A minibinder against an Embleya sigma-70 factor

The starting design is a 93-residue minibinder that meets its target, an RNA polymerase sigma-70 factor from Embleya, with a face of β-strands and one helix. Nothing here has been tested at the bench: the structures and all changes in binding are computational predictions.

Target sequence: MSPTDAAIGGEPRTLPVSFHAYRQAHAATWLDYARVHLDDPDRARTLVARALLDLARTWAHALRRPNVHAYAWALFRRHLDEYSPHPARIAVATSPHTPSLPGRHYDVLILRTRLRCSAEQVADLLGTTADGVRCDLRWALRRSATHPGTTDPSEDIP

Starting binder sequence: MPVYVLPVKPSPDSEDYVAIVIRVEKDGLQVILERDGEVSTFFISYEDLSFEKLREKLAEHGISVFLDAVKDYLRRALARARQILDRAVEAVQ

The predicted pose of the binder on its target:
């Protein structure tokens, strides 16, 4: 219907089968993650579309990295961080006594607790192991439970 | 269904990479090998699935060397295939 979909480039572009497989497997989770951090669903969709386009354009480079899944996730996180800095990063910058979570521990916390992804799903997405995800979650929960000013740690995670 | 994308060199001397796409399907693993936009594919049913069978099929396509990272991803794909099979067996009971 719209000619604008075909106007850029002037010729059809065939993206690699491996990219389409990656997109099919993970794009919905990228969107869910973005929606946790952005109040506007249209902004979340726009951000994810831009990140996926960037991944597609750099797919040959991504395949030369040691861990394509880790590369793809880092690329998505850079887009999200530019668009809406994480509250945990802001909190760390404003409170010298607030313990920081390493970026991966934060990601695991959100994916497991807010998005209800299994340890296996998170491992697939981040390019790590399910045991590593379980360890990272336990670490994140312990740091959240000992955070000053928090008196009800029992409601942090099932 | 879980999907794994794994770049590998087909041999230590190769300057090129093959993208290995492993799709965990209902009845087995679909494996797609992509090099410079050209694809080939094979399928291993869960009844025939083993690490040795997977290595054998990859070798038939010229992939005889595993990097440590690639071995890790292949092991994860096999573990996920076992989980799917185990859940399917439980659902029948």
């Amino acid at each position: 219907m719209s000619p604008t979909d075909a106007a850029i480039g002037g010729e059809p572009r065939t993206l690699p089968v491996s990219f389409h497989a990656y997109r099919q497997a993970h794009a919905a989770t990228w969107l869910d993650y973005a929606r946790v951090h952005l109040d506007d669903p249209d902004r979340a969709r726009t951000l994810v579309a831009r990140a996926l386009l960037d991944l597609a354009r750099t797919w040959a480079h991504a395949l030369r990295r040691p861990n394509v899944h880790a590369y793809a996730w880092a690329l998505f996180r850079r887009h999200l961080d530019e668009y809406s800095p994480h509250p945990a990063r802001i909190a760390v910058a404003t409170s010298p006594h607030t313990p920081s979570l390493p970026g991966r521990h934060y990601d695991v916390l959100i994916l497991r607790t807010r998005l209800r992804c299994s340890a296996e799903q998170v491992a697939d997405l981040l390019g790590t192991t399910a045991d590593g995800v379980r360890c990272d979650l336990r670490w994140a929960l312990r740091r959240s439970a000992t955070h000053p000013g928090t008196t009800d740690p029992s409601e942090d995670i099932p | 269904m879980p999907v794994y994308v794994l770049p590998v060199k087909p041999s230590p001397d190769s300057e090129d990479y093959v993208a290995i796409v492993i799709r965990v399907e209902k009845d087995g693993l679909q494996v797609i090998l992509e090099r410079d936009g050209e694809v080939s594919t094979f399928f291993i049913s869960y009844e025939d699935l083993s690490f040795e069978k997977l290595r054998e099929k990859l070798a038939e396509h010229g992939i005889s060397v595993f990097l440590d990272a690639v071995k890790d991803y292949l092991r994860r794909a096999l573990a996920r295939a076992r989980q799917i099979l185990d859940r399917a067996v439980e659902a029948v009971q």

On the binder's first strand, V3 lies against target A21 and A25, Y4 against D124, V5 against W59 and P7 against L63. Binder A19 and V21 on the second strand meet target L63 and S18, while I32, E34 and V39 gather around target V17. Loop residue Y17 rests on target R64, and the binder's second helix reaches target N67, H69, E120, D124 and T128. Each design below is compared with its parent, the best design up to that point. Mutations always refer to the binder.

The first design carries Q83E, at a second-helix glutamine that only grazes target E120. The modelled interface is about as good as before, so the parent stays. E83 finds no steady partner, and binder R76 loses its hydrogen bond to the target T128 backbone. Position 83 is probably too peripheral for the added charge to matter.

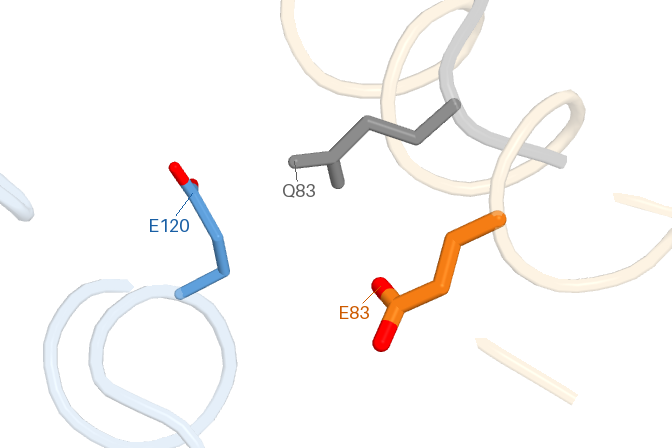
Q83E beside target E120, with the old side chain in gray, the new one in orange and target residues in blue. Dashes in these pictures mark polar contacts in a single prediction; the discussion ignores those that don't recur across predictions.

Y4W, V70P and D86E come together. Y4 packs against target D124 and hydrogen-bonds to it, while V70 and D86, in the second helix, have no steady target contact. The design outperforms its parent in silico, and all three mutations are carried forward. W4 keeps the hydrogen bond, and P70 and E86 remain off the target. Binder D16 gains a salt bridge to target R64, while binder E34 loses its hydrogen bonds to target S18. The gain cannot be assigned to any one mutation.

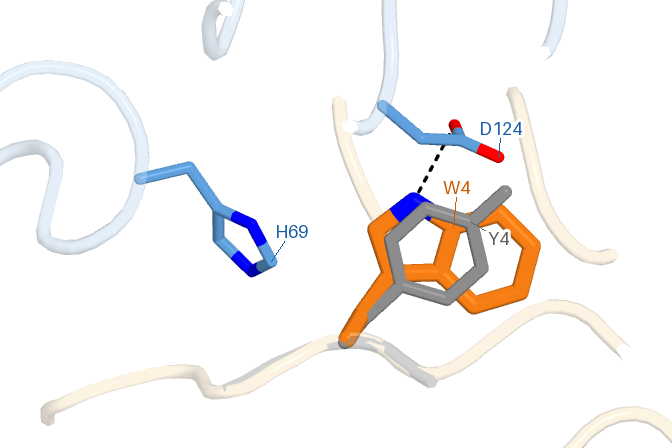
Y4W with target H69 and D124.

V5I lengthens a first-strand side chain that packs against target W59, at a position whose backbone hydrogen-bonds to target H69. The mutation is predicted to improve binding and joins the parent. I5 keeps both interactions and also reaches target S18 and Y22, and binder E34 regains its bonds to S18. The extra methyl group probably fills a largely hydrophobic pocket more completely, while preserving the β-branching that suits a strand.

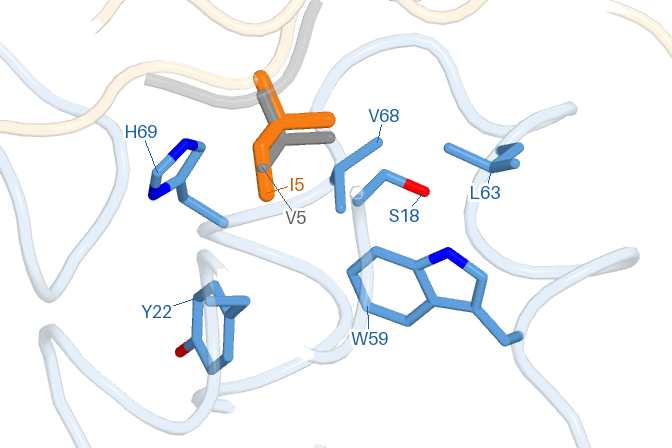
V5I among target S18, Y22, W59 and H69.

E34S shortens a third-strand glutamate that packs against target P16 and V17 and hydrogen-bonds to the V17 and S18 backbone and the S18 side chain. The modelled interface deteriorates sharply. Serine retains only packing against V17. Target V17 and S18 sit at the start of a helix, where exposed backbone NH groups welcome a carboxylate, so the mutation probably removes a helix cap.

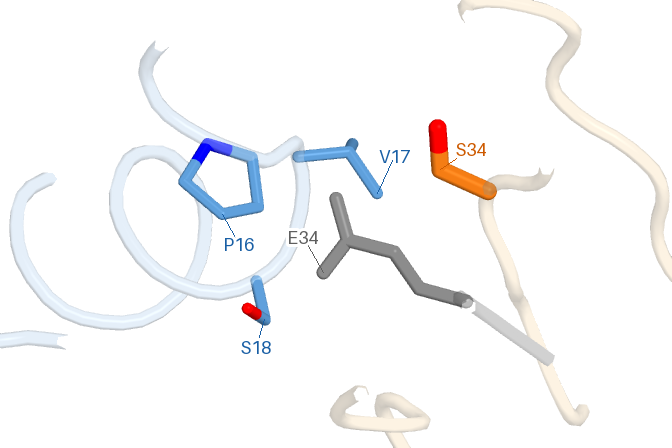
E34S next to target P16, V17 and S18.

I5S puts a small polar residue in place of the isoleucine lying against target S18, Y22 and W59. This design underperforms by a wide margin in silico. No reliable binding pose emerges, so its contacts cannot be read. Serine would presumably leave the pocket underfilled and bring a hydroxyl into mostly nonpolar surroundings.

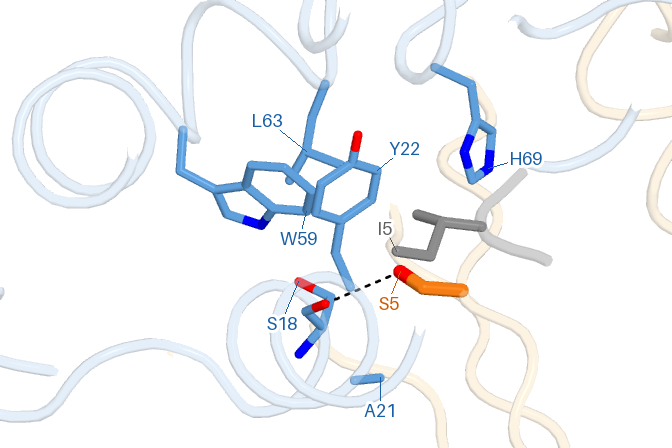
I5S with target S18, Y22, W59 and their neighbours.

The next design combines W4R, I5M and R80Y. In the parent, W4 packs against and hydrogen-bonds to target D124, I5 fills the pocket at W59, and R80 by now only brushes E120 and Q121. Together the mutations are predicted to impair binding. R4 forms a salt bridge with D124, M5 keeps the pocket contacts and adds target A21, and Y80 has no steady contact. The binder shifts, and its P7 and A19 come off target L63. That loss may outweigh the new contacts, but the responsible mutation is unclear.

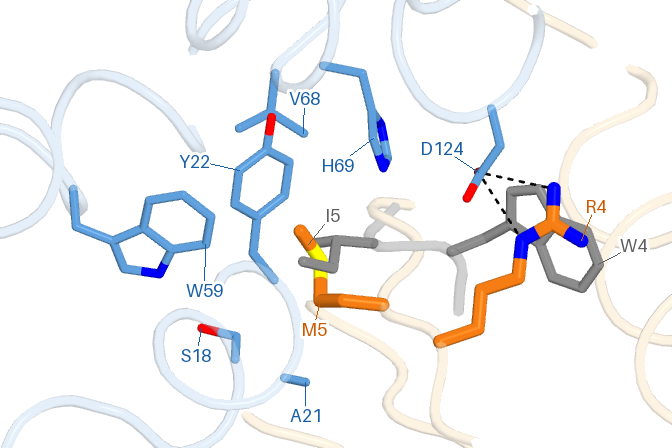
I5M and W4R with target residues including Y22, W59, H69 and D124.

E34L replaces the glutamate bonded to target V17 and S18 with a nonpolar residue of similar size. Predicted binding is far poorer, and the complex has no trustworthy pose. Leucine could in principle pack against P16 and V17, but its side chain cannot accept hydrogen bonds, which suggests that bulk alone does not satisfy this site.

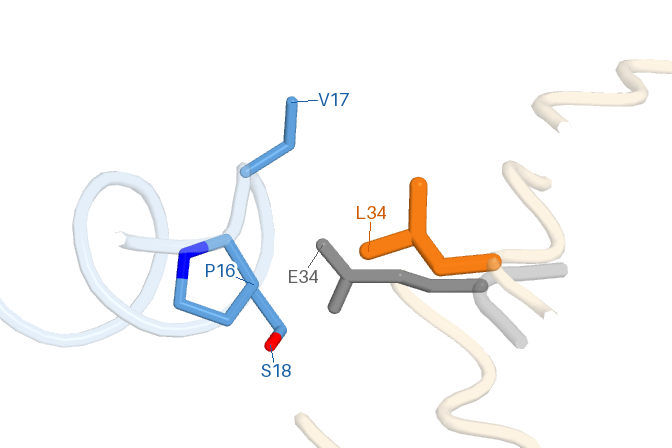
E34L beside target P16, V17 and S18.

Y17E changes the loop tyrosine that rests on target R64. The design underperforms in silico. E17 still packs against R64 but forms no salt bridge, despite the opposite charges. Elsewhere, binder I32 leaves target V17 and binder E34 loses its bonds to S18. An aromatic ring may offer the arginine a better surface than a flexible acid does.

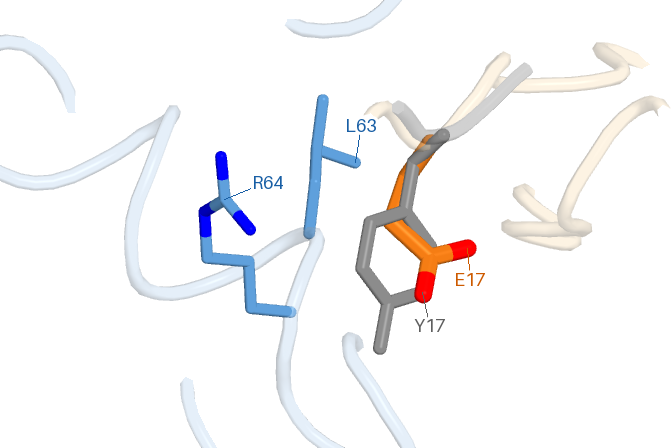
Y17E near target L63 and R64.

I5H introduces an imidazole ring where isoleucine meets target S18, Y22 and W59. The mutation is predicted to impair binding severely, and no dependable pose is found. Histidine is flat and polar, and probably matches the pocket in neither shape nor chemistry. Taken with serine, it suggests that the position needs an aliphatic side chain.

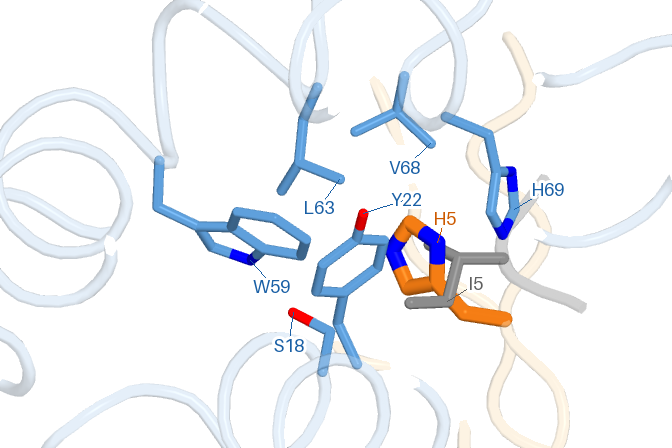
I5H amid target S18, Y22, W59 and H69.

Y17I, E34G and R80I are applied together, changing the tyrosine on target R64, the glutamate bonded to target V17 and S18, and the arginine skimming E120 and Q121. The modelled interface deteriorates greatly. I17 still packs against R64, I80 has no steady contact, and G34 makes only a glancing contact with V17. Loss of the cap would fit the other results at position 34, although this design does not isolate it.

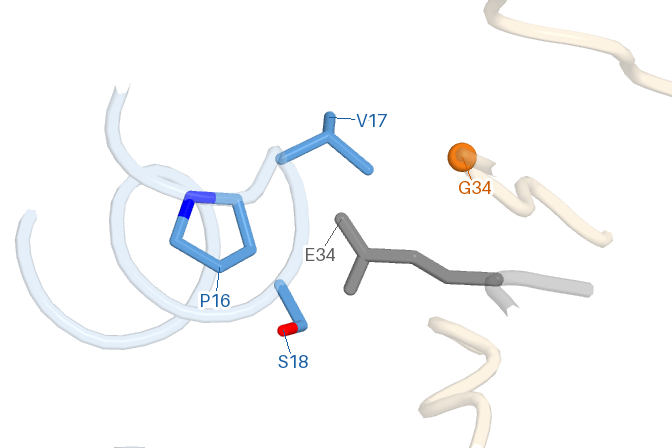
E34G with target P16, V17 and S18.

R23K swaps one basic residue for another on the second strand, where arginine lightly touches target A21 and Q24. In silico the design is roughly level with the parent, and it is not kept. K23 just brushes A21. A conservative change at the rim of the interface seems to have little to disturb.

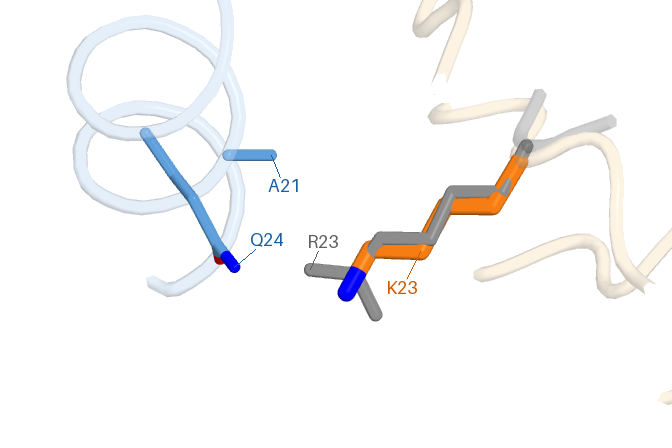
R23K near target A21 and Q24.

E34D removes one methylene from the side chain that packs against target P16 and V17 and bonds to V17 and S18. The design underperforms in silico, though less severely than the other substitutions here. Aspartate keeps the hydrogen bonds but packs against P16 and S18, giving up its packing on V17. The carboxylate thus appears to matter most, with glutamate's extra length providing the better fit.

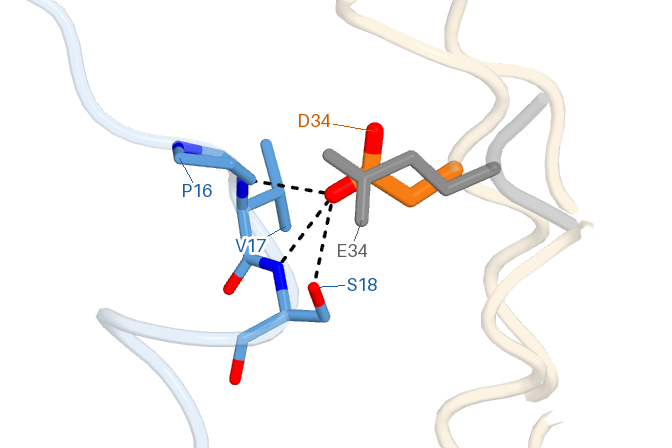
E34D against target P16, V17 and S18.

D72E lengthens a second-helix aspartate that packs against target T129. The modelled interface deteriorates. E72 has no steady target contact, and binder R76 loses its salt bridge to target D124. The longer acid might compete for R76, though the contacts do not establish this.

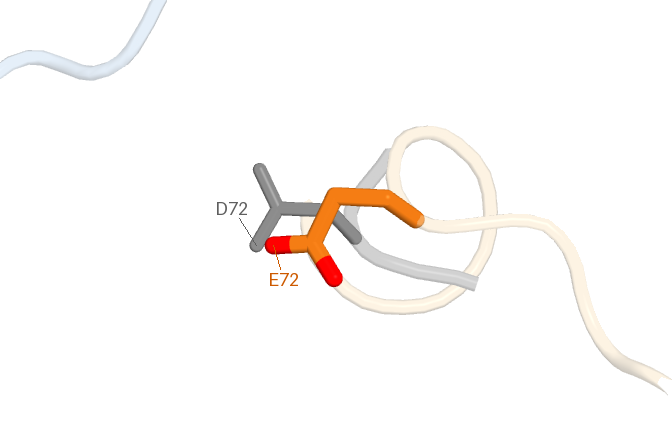
D72E with the old binder laid onto the new pose and no target residue close enough to draw.

W4R is now tested alone, replacing the tryptophan that packs against and hydrogen-bonds to target D124. It is predicted to impair binding. Yet R4 forms a salt bridge with D124, packs against it and H69, and hydrogen-bonds to the backbone of target A123 and T128. Meanwhile, binder V3 loses target A21 and binder E34 loses its bonds to S18. The new polar contacts may not repay the cost of desolvating and ordering an arginine, or they may compromise the fit elsewhere.

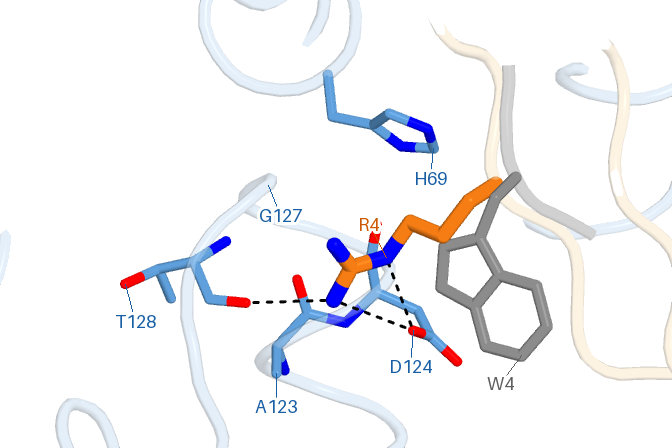
W4R with target H69, A123, D124 and T128.

E34K reverses the charge of the residue that caps target V17 and S18. The design falls far behind the parent in silico and yields no credible pose. Lysine's side chain cannot accept hydrogen bonds from the backbone, and its charge is probably unwelcome at the partly positive start of a helix.

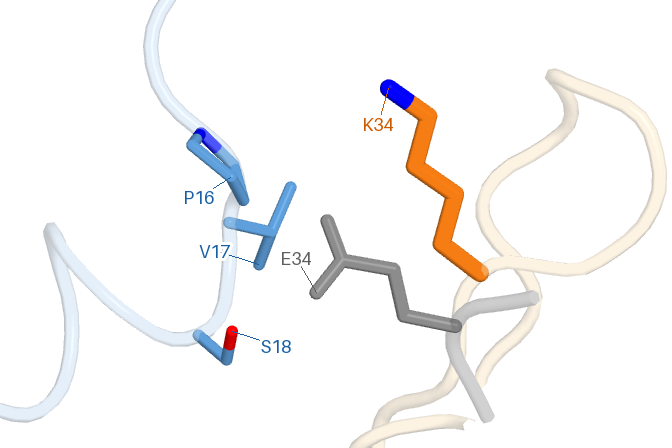
E34K at target P16, V17 and S18.

D72Q puts a neutral amide in place of the aspartate touching target T129. Predicted binding is essentially unchanged, and the parent is retained. Q72 has no steady target contact. Binder I5 and Y17 pick up target V68 and L63, respectively, while I32 leaves V17 and E34 loses its bonds to S18, so those bonds alone do not decide an outcome. Since both glutamine and glutamate give up T129, that contact is unlikely to explain the decline with D72E.

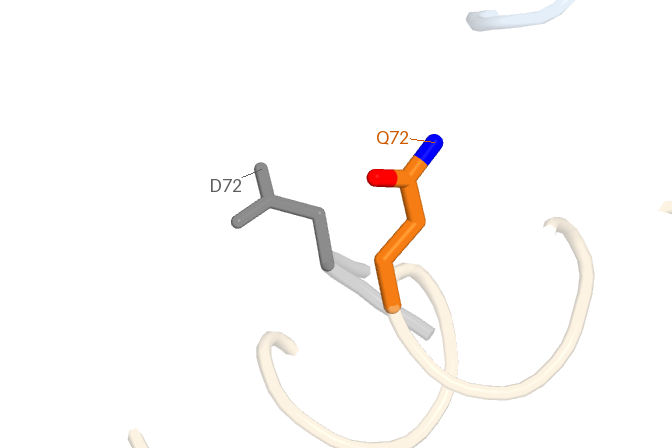
D72Q, shown with the old binder superposed on the new pose and no target residue within drawing range.

P7G removes the first-strand proline ring that packs against target L63 and V68. The modelled interface improves greatly, and the mutation is kept. G7 only grazes those residues, but binder I5 and V21 now pack against target A21, which binder V3 relinquishes. These small changes do not readily explain so large a gain. Glycine may relieve crowding or backbone strain and let the strands settle against the target.

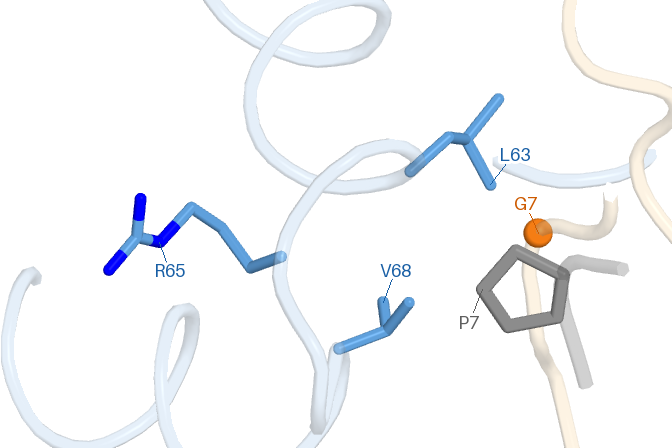
P7G near target L63, R65 and V68.

This last design is the best overall. It carries Y4W, V5I, P7G, V70P and D86E, has a confidently modelled interface, and far outperforms the starting design in silico.

Final binder sequence: MPVWILGVKPSPDSEDYVAIVIRVEKDGLQVILERDGEVSTFFISYEDLSFEKLREKLAEHGISVFLDAPKDYLRRALARARQILERAVEAVQ

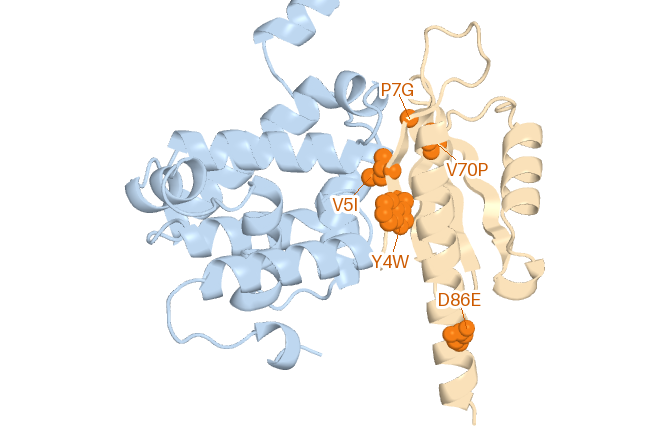
The whole final complex, with the target in pale blue, the binder in pale orange and the side chains that differ from the start as orange spheres.

The predictions favor a binder anchored at positions 5 and 34. Position 5 needs an aliphatic side chain, with isoleucine the best tried, to pack among target S18, A21, Y22 and W59 while its backbone bonds to H69. Position 34 needs a carboxylate, preferably glutamate, to cap the target helix at V17 and S18. Around these anchors, the predictions favor glycine at 7, an aromatic residue at 4 against target D124, and tyrosine at 17 against target R64. In the final model, binder A19, V21, I32 and V39 supply nonpolar packing, Y73 bonds to target N67, and R76 and R80 pair with target D124, although none of these was mutated alone.

The changes to avoid, on the same predictions, are serine or histidine at 5, loss or reversal of the charge at 34, arginine at 4, and glutamate at 17 or 72. The swaps tried at rim positions 23 and 83 make little difference. Added contacts are no guarantee against this target: arginine at 4 gains them and is predicted to weaken binding, while glycine at 7 gives up its own packing and is predicted to strengthen it greatly.